A valine on one of the target's helices sits in the middle of this site, flanked by an alanine and a tyrosine. Lysines and arginines surround this greasy patch. The target is a DNA-binding protein from Comamonadaceae, possibly a single domain, and the binder is an 86-residue helical minibinder.

Target sequence: MSIDQNGEQAKASPSLDLETRTTIDTATAAFYFSRRPKTLNKWAVYGSGPLQPIRINGRLAWNVAEIRTILAGGSQ

Starting binder: QSEAERIVERAVEYMGAAESSEDAEDYIEIAQELLAKYGGSDARIRRMIEELIEKYRAQKRELERAEREARRAARRARRSGSSQSQ

All structures here are modeled, and the effects on binding are estimates that no experiment has tested. The binder's first helix lies against target A44, V45 and Y46 and reaches R55 and L60 on the strands. Its second helix meets target R36, K38, N41, K42 and Y46. Every replacement is made in the binder and judged against the working design, the best one so far.

## Trial 1: A11V, E13Q

In the first helix, A11 rests on target V45 and E13 forms a salt bridge with target R55. I'd call this pair a predicted loser for binding. The variant has no reliable pose, so its contacts are unknown. Valine may crowd V45, and glutamine gives up the charge pairing.

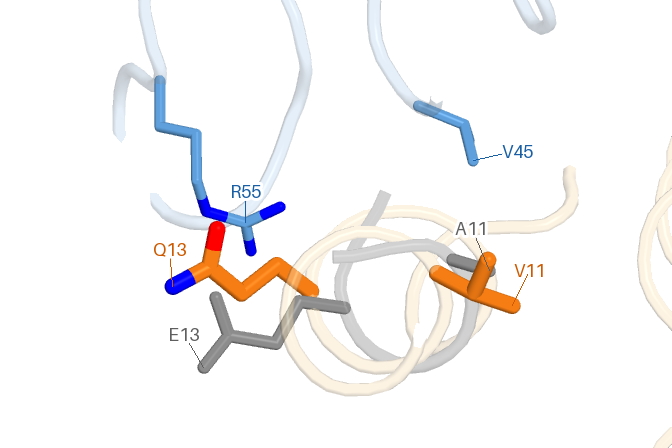
A11V and E13Q beside target V45 and R55, with old side chains gray, new ones orange and target residues blue. Each close-up shows one of several predicted models, with close polar atoms joined by dashes; the description keeps to bonds found in a majority of the models.

## Trial 2: R10I, D26M

R10 hydrogen-bonds to the backbone of target A44, while second-helix D26 pairs with target R36 and lies against K38. Predicted binding is greatly diminished, and the docking becomes uncertain. Neither hydrophobic side chain can make the original polar contact, which may explain the loss.

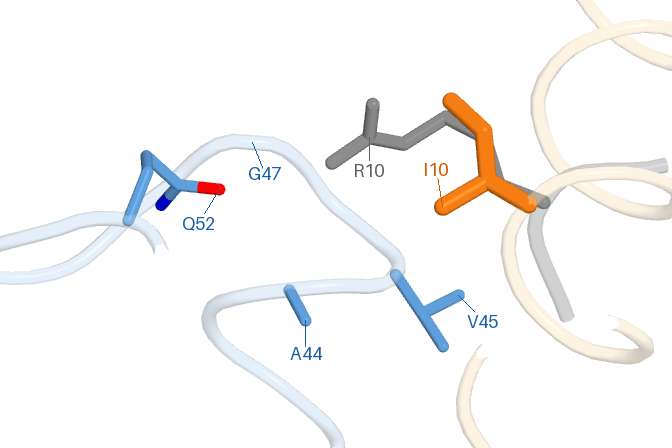
R10I laid onto the earlier design's pose, near target A44, V45, G47 and Q52.

## Trial 3: R10F, A11Q, L34I

R10 and A11 meet target A44 and V45, and L34, in the second helix, leans on target Y46. According to the structural model, these replacements decrease binding. No dependable pose emerges. Phenylalanine cannot donate arginine's hydrogen bond, and glutamine may be too large for position 11.

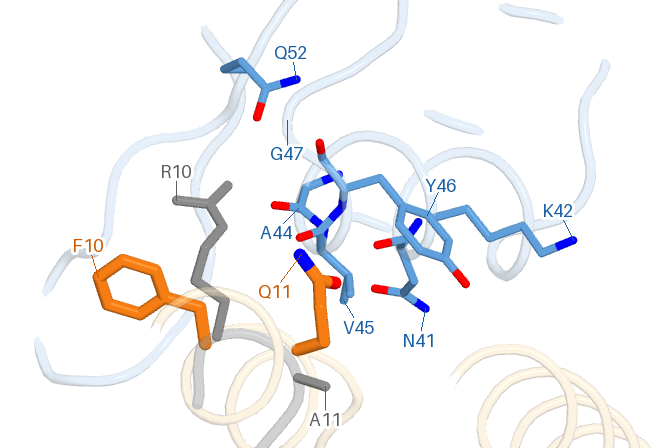
R10F and A11Q laid onto the earlier pose, around target A44, V45 and Y46.

## Trial 4: R10I, E13D, E33R

Besides the R10 and E13 contacts, this trial alters E33, which forms a salt bridge with target K42 and a hydrogen bond with Y46. Predicted binding deteriorates sharply versus the working design. The binder's placement is unresolved, but arginine at 33 would face a positive lysine, a plausible penalty on top of losing R10.

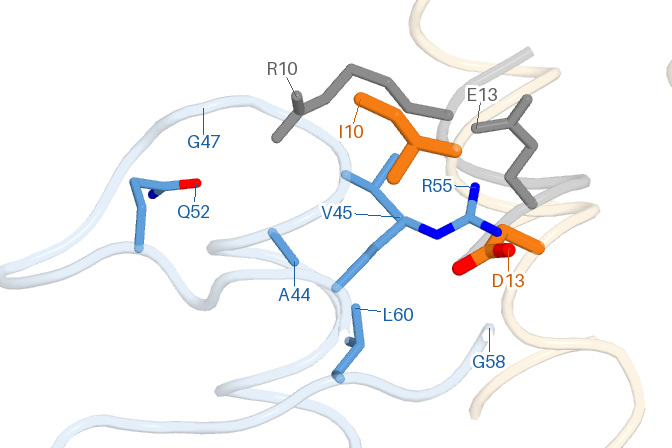
R10I and E13D laid onto the earlier pose, near target A44, V45 and R55.

## Trial 5: A11S, E33Y, K37N

A11 touches target V45, E33 holds K42 and Y46, and the binder's K37 only grazes Y46. The computed effect on binding is strongly negative, with no trustworthy pose. Tyrosine cannot replace the salt bridge, and serine may be too polar against V45.

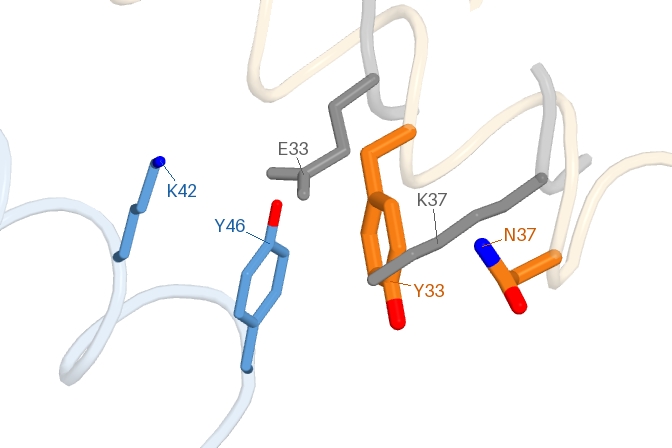
E33Y and K37N beside target K42 and Y46.

## Trial 6: Y14M, D26S, K37R

First-helix Y14 covers target A44, R55 and L60. D26 meets R36 and K38, and K37 brushes Y46. I'd call this set neutral for predicted binding, so the working design stays.

M14 keeps A44 and L60 and trades R55 for P53. S26 loses the R36 salt bridge but stays against K38 and hydrogen-bonds to N41, while R37 has no lasting contact. Among other shifts, binder E19 pairs with target R59 and binder E22 releases R36. Hydrophobic bulk may suffice at 14, and the R36 pairings look dispensable when other contacts compensate.

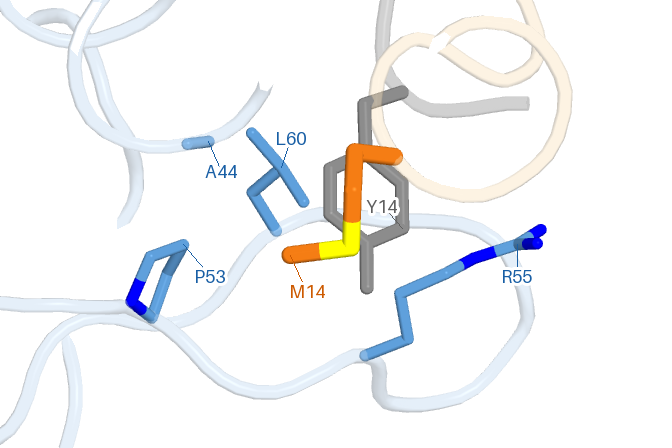
Y14M among target A44, P53, R55 and L60.

## Trial 7: E33Q, L34F

Both original residues touch target Y46, and E33 also pairs with K42. Binding is expected to be diminished, and the model cannot place the variant with confidence. Glutamine keeps glutamate's shape without its charge, so the salt bridge may matter, though the larger F34 could also crowd Y46.

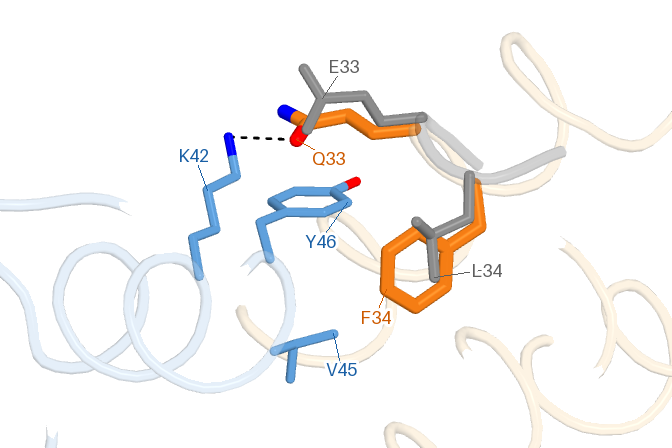
E33Q and L34F near target K42, V45 and Y46.

## Trial 8: I7F, A11D, E22K

First-helix I7 sits against target Y46, A11 against V45, and second-helix E22 pairs with R36. According to the model, these replacements decrease binding steeply, leaving no credible pose. Aspartate would press a charge onto a valine, and lysine would face an arginine. Either could hurt, as could the added bulk at 7.

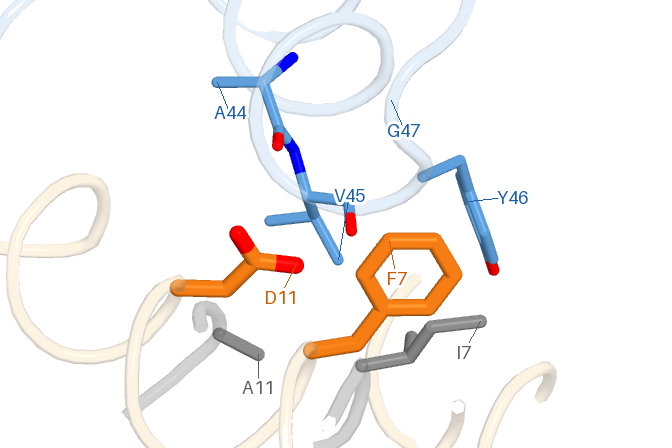
A11D and I7F laid onto the earlier pose, near target A44, V45, Y46 and G47.

## Trial 9: R10F, D26Y

Aromatic rings replace the residues that bond to target A44 and R36. Predicted binding falls far below that of the working design, and the pose is uncertain. Every variant lacking R10 has fared worse, which suggests its backbone hydrogen bond matters, although it is never replaced alone.

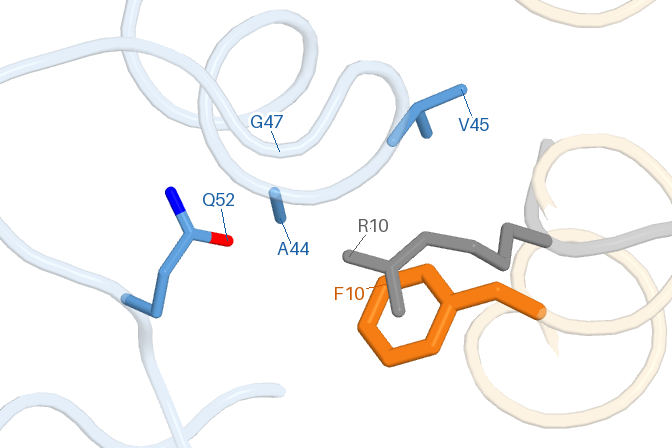
R10F near target A44, V45, G47 and Q52.

## Trial 10: E13A, E22W, D26P

E13 pairs with target R55, and E22 and D26 both pair with R36. The predicted effect on binding is negative. No firm pose is available to explain it, but these salt bridges all become impossible at once, and proline may distort the second helix.

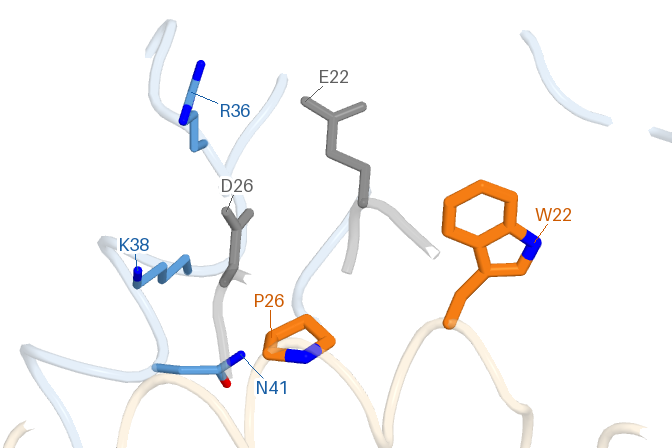
D26P and E22W near target R36, K38 and N41.

## Trial 11: D26N, E33Y, L34M

These second-helix positions run from target R36 and K38 (D26) to K42 (E33) and Y46 (E33 and L34). I'd call the combination a heavy loser for predicted binding. The docking is again unreliable. Removing acids from a helix that faces basic residues is a likely cause, consistent with the other E33 variants.

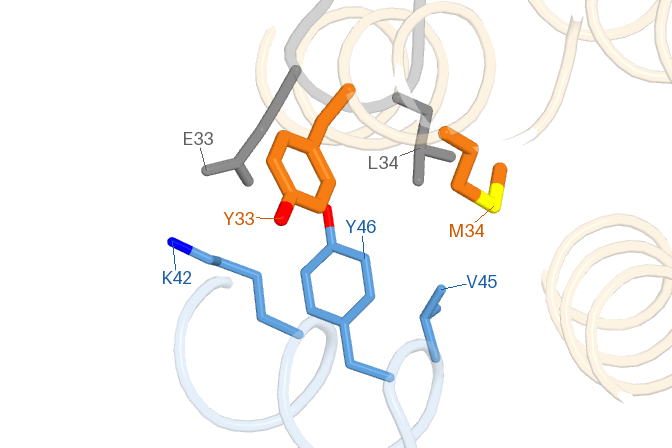
E33Y and L34M near target K42, V45 and Y46.

## Trial 12: A11V, E13Q, A18P

The first trial's replacements at the target V45 and R55 contacts return, joined by proline at A18, a loop residue with no regular target contact. Modeled binding is diminished, and the pose remains unsettled. The proline evidently fails to rescue the pair.

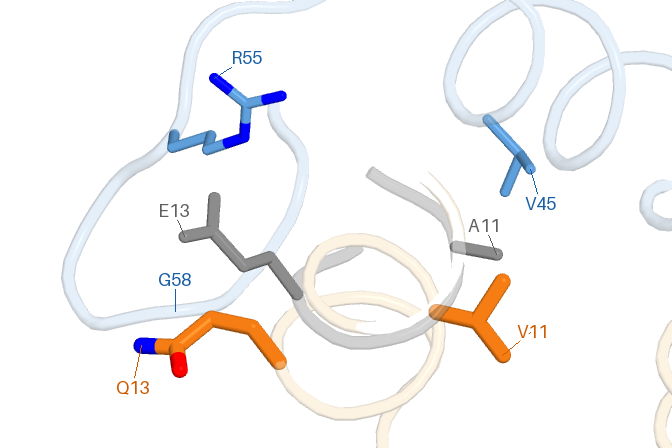
A11V and E13Q near target V45, R55 and G58.

## Trial 13: E13Q, Y27E

E13 pairs with target R55, while second-helix Y27 lies on N41 and hydrogen-bonds to it. According to the model, these replacements leave binding about the same, and neither is kept.

Q13 meets R55 through a backbone hydrogen bond, E27 loses steady contact, and binder R10 now leans on target V45. The charge at 13 thus appears optional. That points to A11V as the likelier culprit in trials 1 and 12, though it is never tested alone.

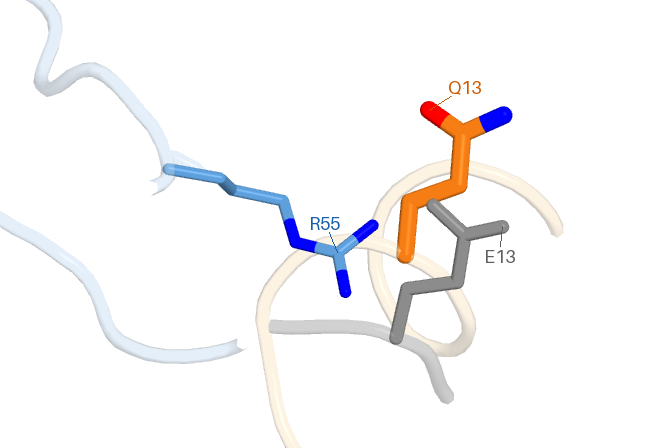
E13Q beside target R55.

## Trial 14: E13Y, Y27F

The same contacts with target R55 and N41 are altered, this time by aromatic side chains. Predicted binding improves greatly, and this variant becomes the working design.

Y13 lies against R55, with a backbone hydrogen bond in place of the salt bridge. F27 stays on N41 without the hydroxyl's hydrogen bond. Binder R10 gains target V45, Y14 shifts from R55 to P53, and E19 pairs with R59, while E22 and D26 both release R36. An aromatic ring can suit arginine's flat, charged head and its hydrocarbon stem, which may explain the gain, but the two replacements cannot be credited separately.

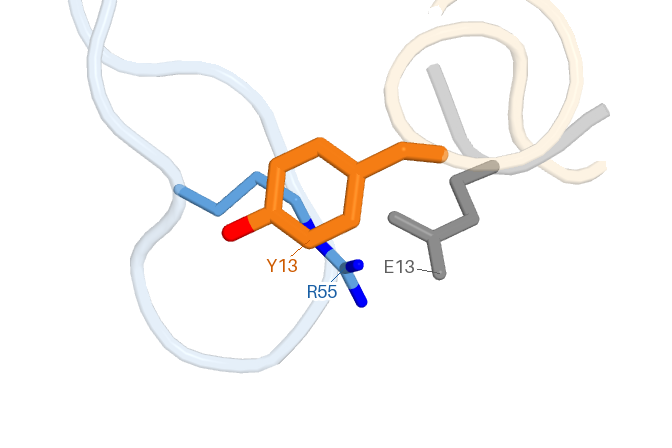
E13Y beside target R55.

## Trial 15: I7V, Y13L, M15Y

I7 touches target Y46, the newly installed Y13 lies on R55, and M15, in the loop after the first helix, rests on V45. The computed effect on binding is strongly negative.

V7 and L13 keep their predecessors' partners, but Y15 leaves V45 and only skims R55. Binder A11 also loses V45, and R10 loses a hydrogen bond to its backbone. New contacts form with target R55, R59 and L60, yet they apparently cannot make up for the looser hold on the central valine.

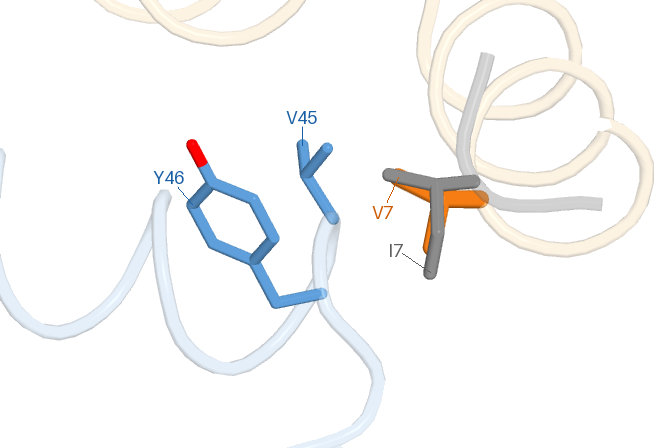
I7V near target V45 and Y46.

## Trial 16: L35F, D42S, A77G

The binder's L35 is in the second helix, D42 in a loop and A77 in the third helix, and none has a steady target contact. I'd call this set a predicted winner, and all three are carried into the working design. The new residues also stay off the target, so contacts do not explain the gain. An effect on the binder's own fold is possible.

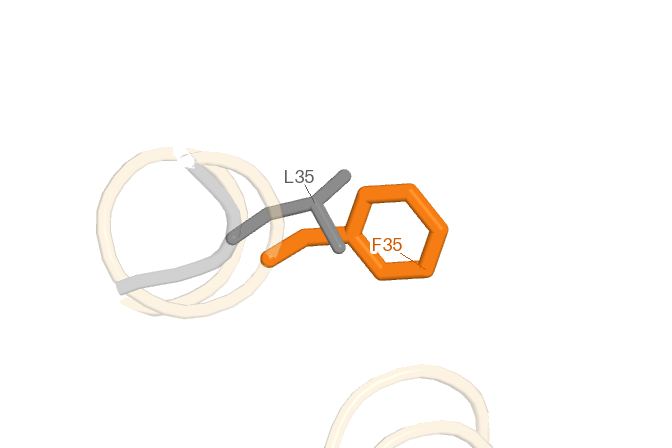
L35F, with no target residue close enough to be drawn.

## Trial 17: D23Q, E54R

Neither D23, in the second helix, nor E54, in the third, touches the target consistently. Predicted binding is greatly diminished, so both replacements are dropped.

Q23 brushes target T26 and N41, and R54 stays clear. Binder L34 loses target V45, and binder E19 comes close to the like-charged target D25. These small shifts hardly explain so large a drop, though making the binder less negative may be unfavorable against a basic site.

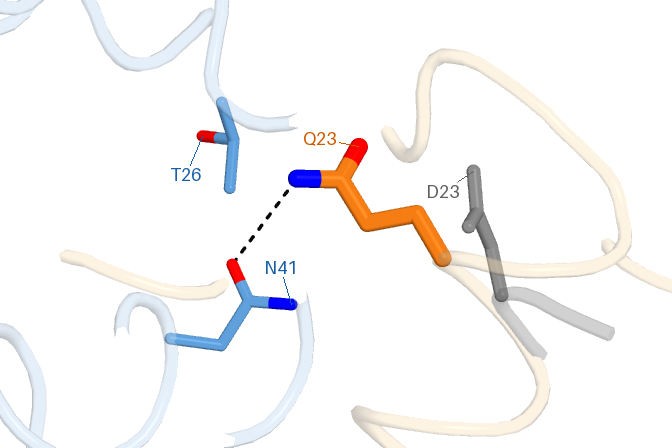
D23Q near target T26 and N41.

## What the target wants

The best design overall comes from trial 16 and carries E13Y, Y27F, L35F, D42S and A77G. It is predicted to bind far better than the start, with a confidently modeled interface.

Final binder: QSEAERIVERAVYYMGAAESSEDAEDFIEIAQELFAKYGGSSARIRRMIEELIEKYRAQKRELERAEREARRAARRGRRSGSSQSQ

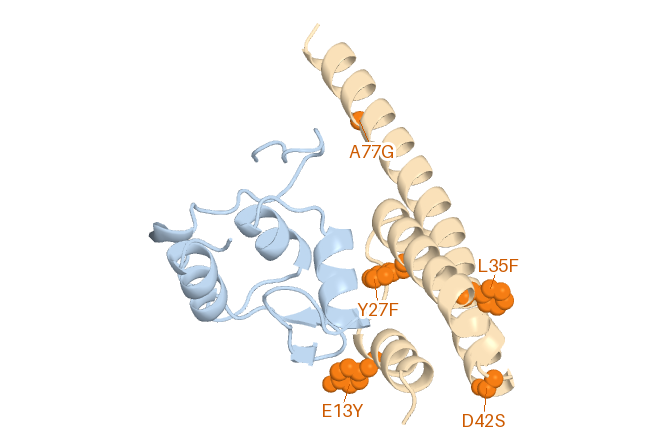
The final complex, with the target pale blue, the binder pale orange and side chains that differ from the start as orange spheres.

The predictions favor a close hydrophobic fit around target V45 and Y46, supplied by binder I7, a small A11, M15, I30 and L34. They also favor arginine at 10, which in the final model hydrogen-bonds to target Q52 and the backbone of A44 and V45. Binder position 14 suits a large, greasy side chain over A44, P53 and L60. The best-faring combination at 13 and 27 is tyrosine against target R55 and phenylalanine against N41.

Around that core, the favored design keeps acids facing basic residues: binder E33 with target K42, E29 with K38 and E19 with R59. Salt bridges to R36 and R55 appear optional.

The predictions argue against larger or polar residues at 11, hydrophobic ones at 10, loss of the acid at 33, and anything that draws the binder off V45. Because every trial combines replacements, these preferences are inferences from patterns across variants.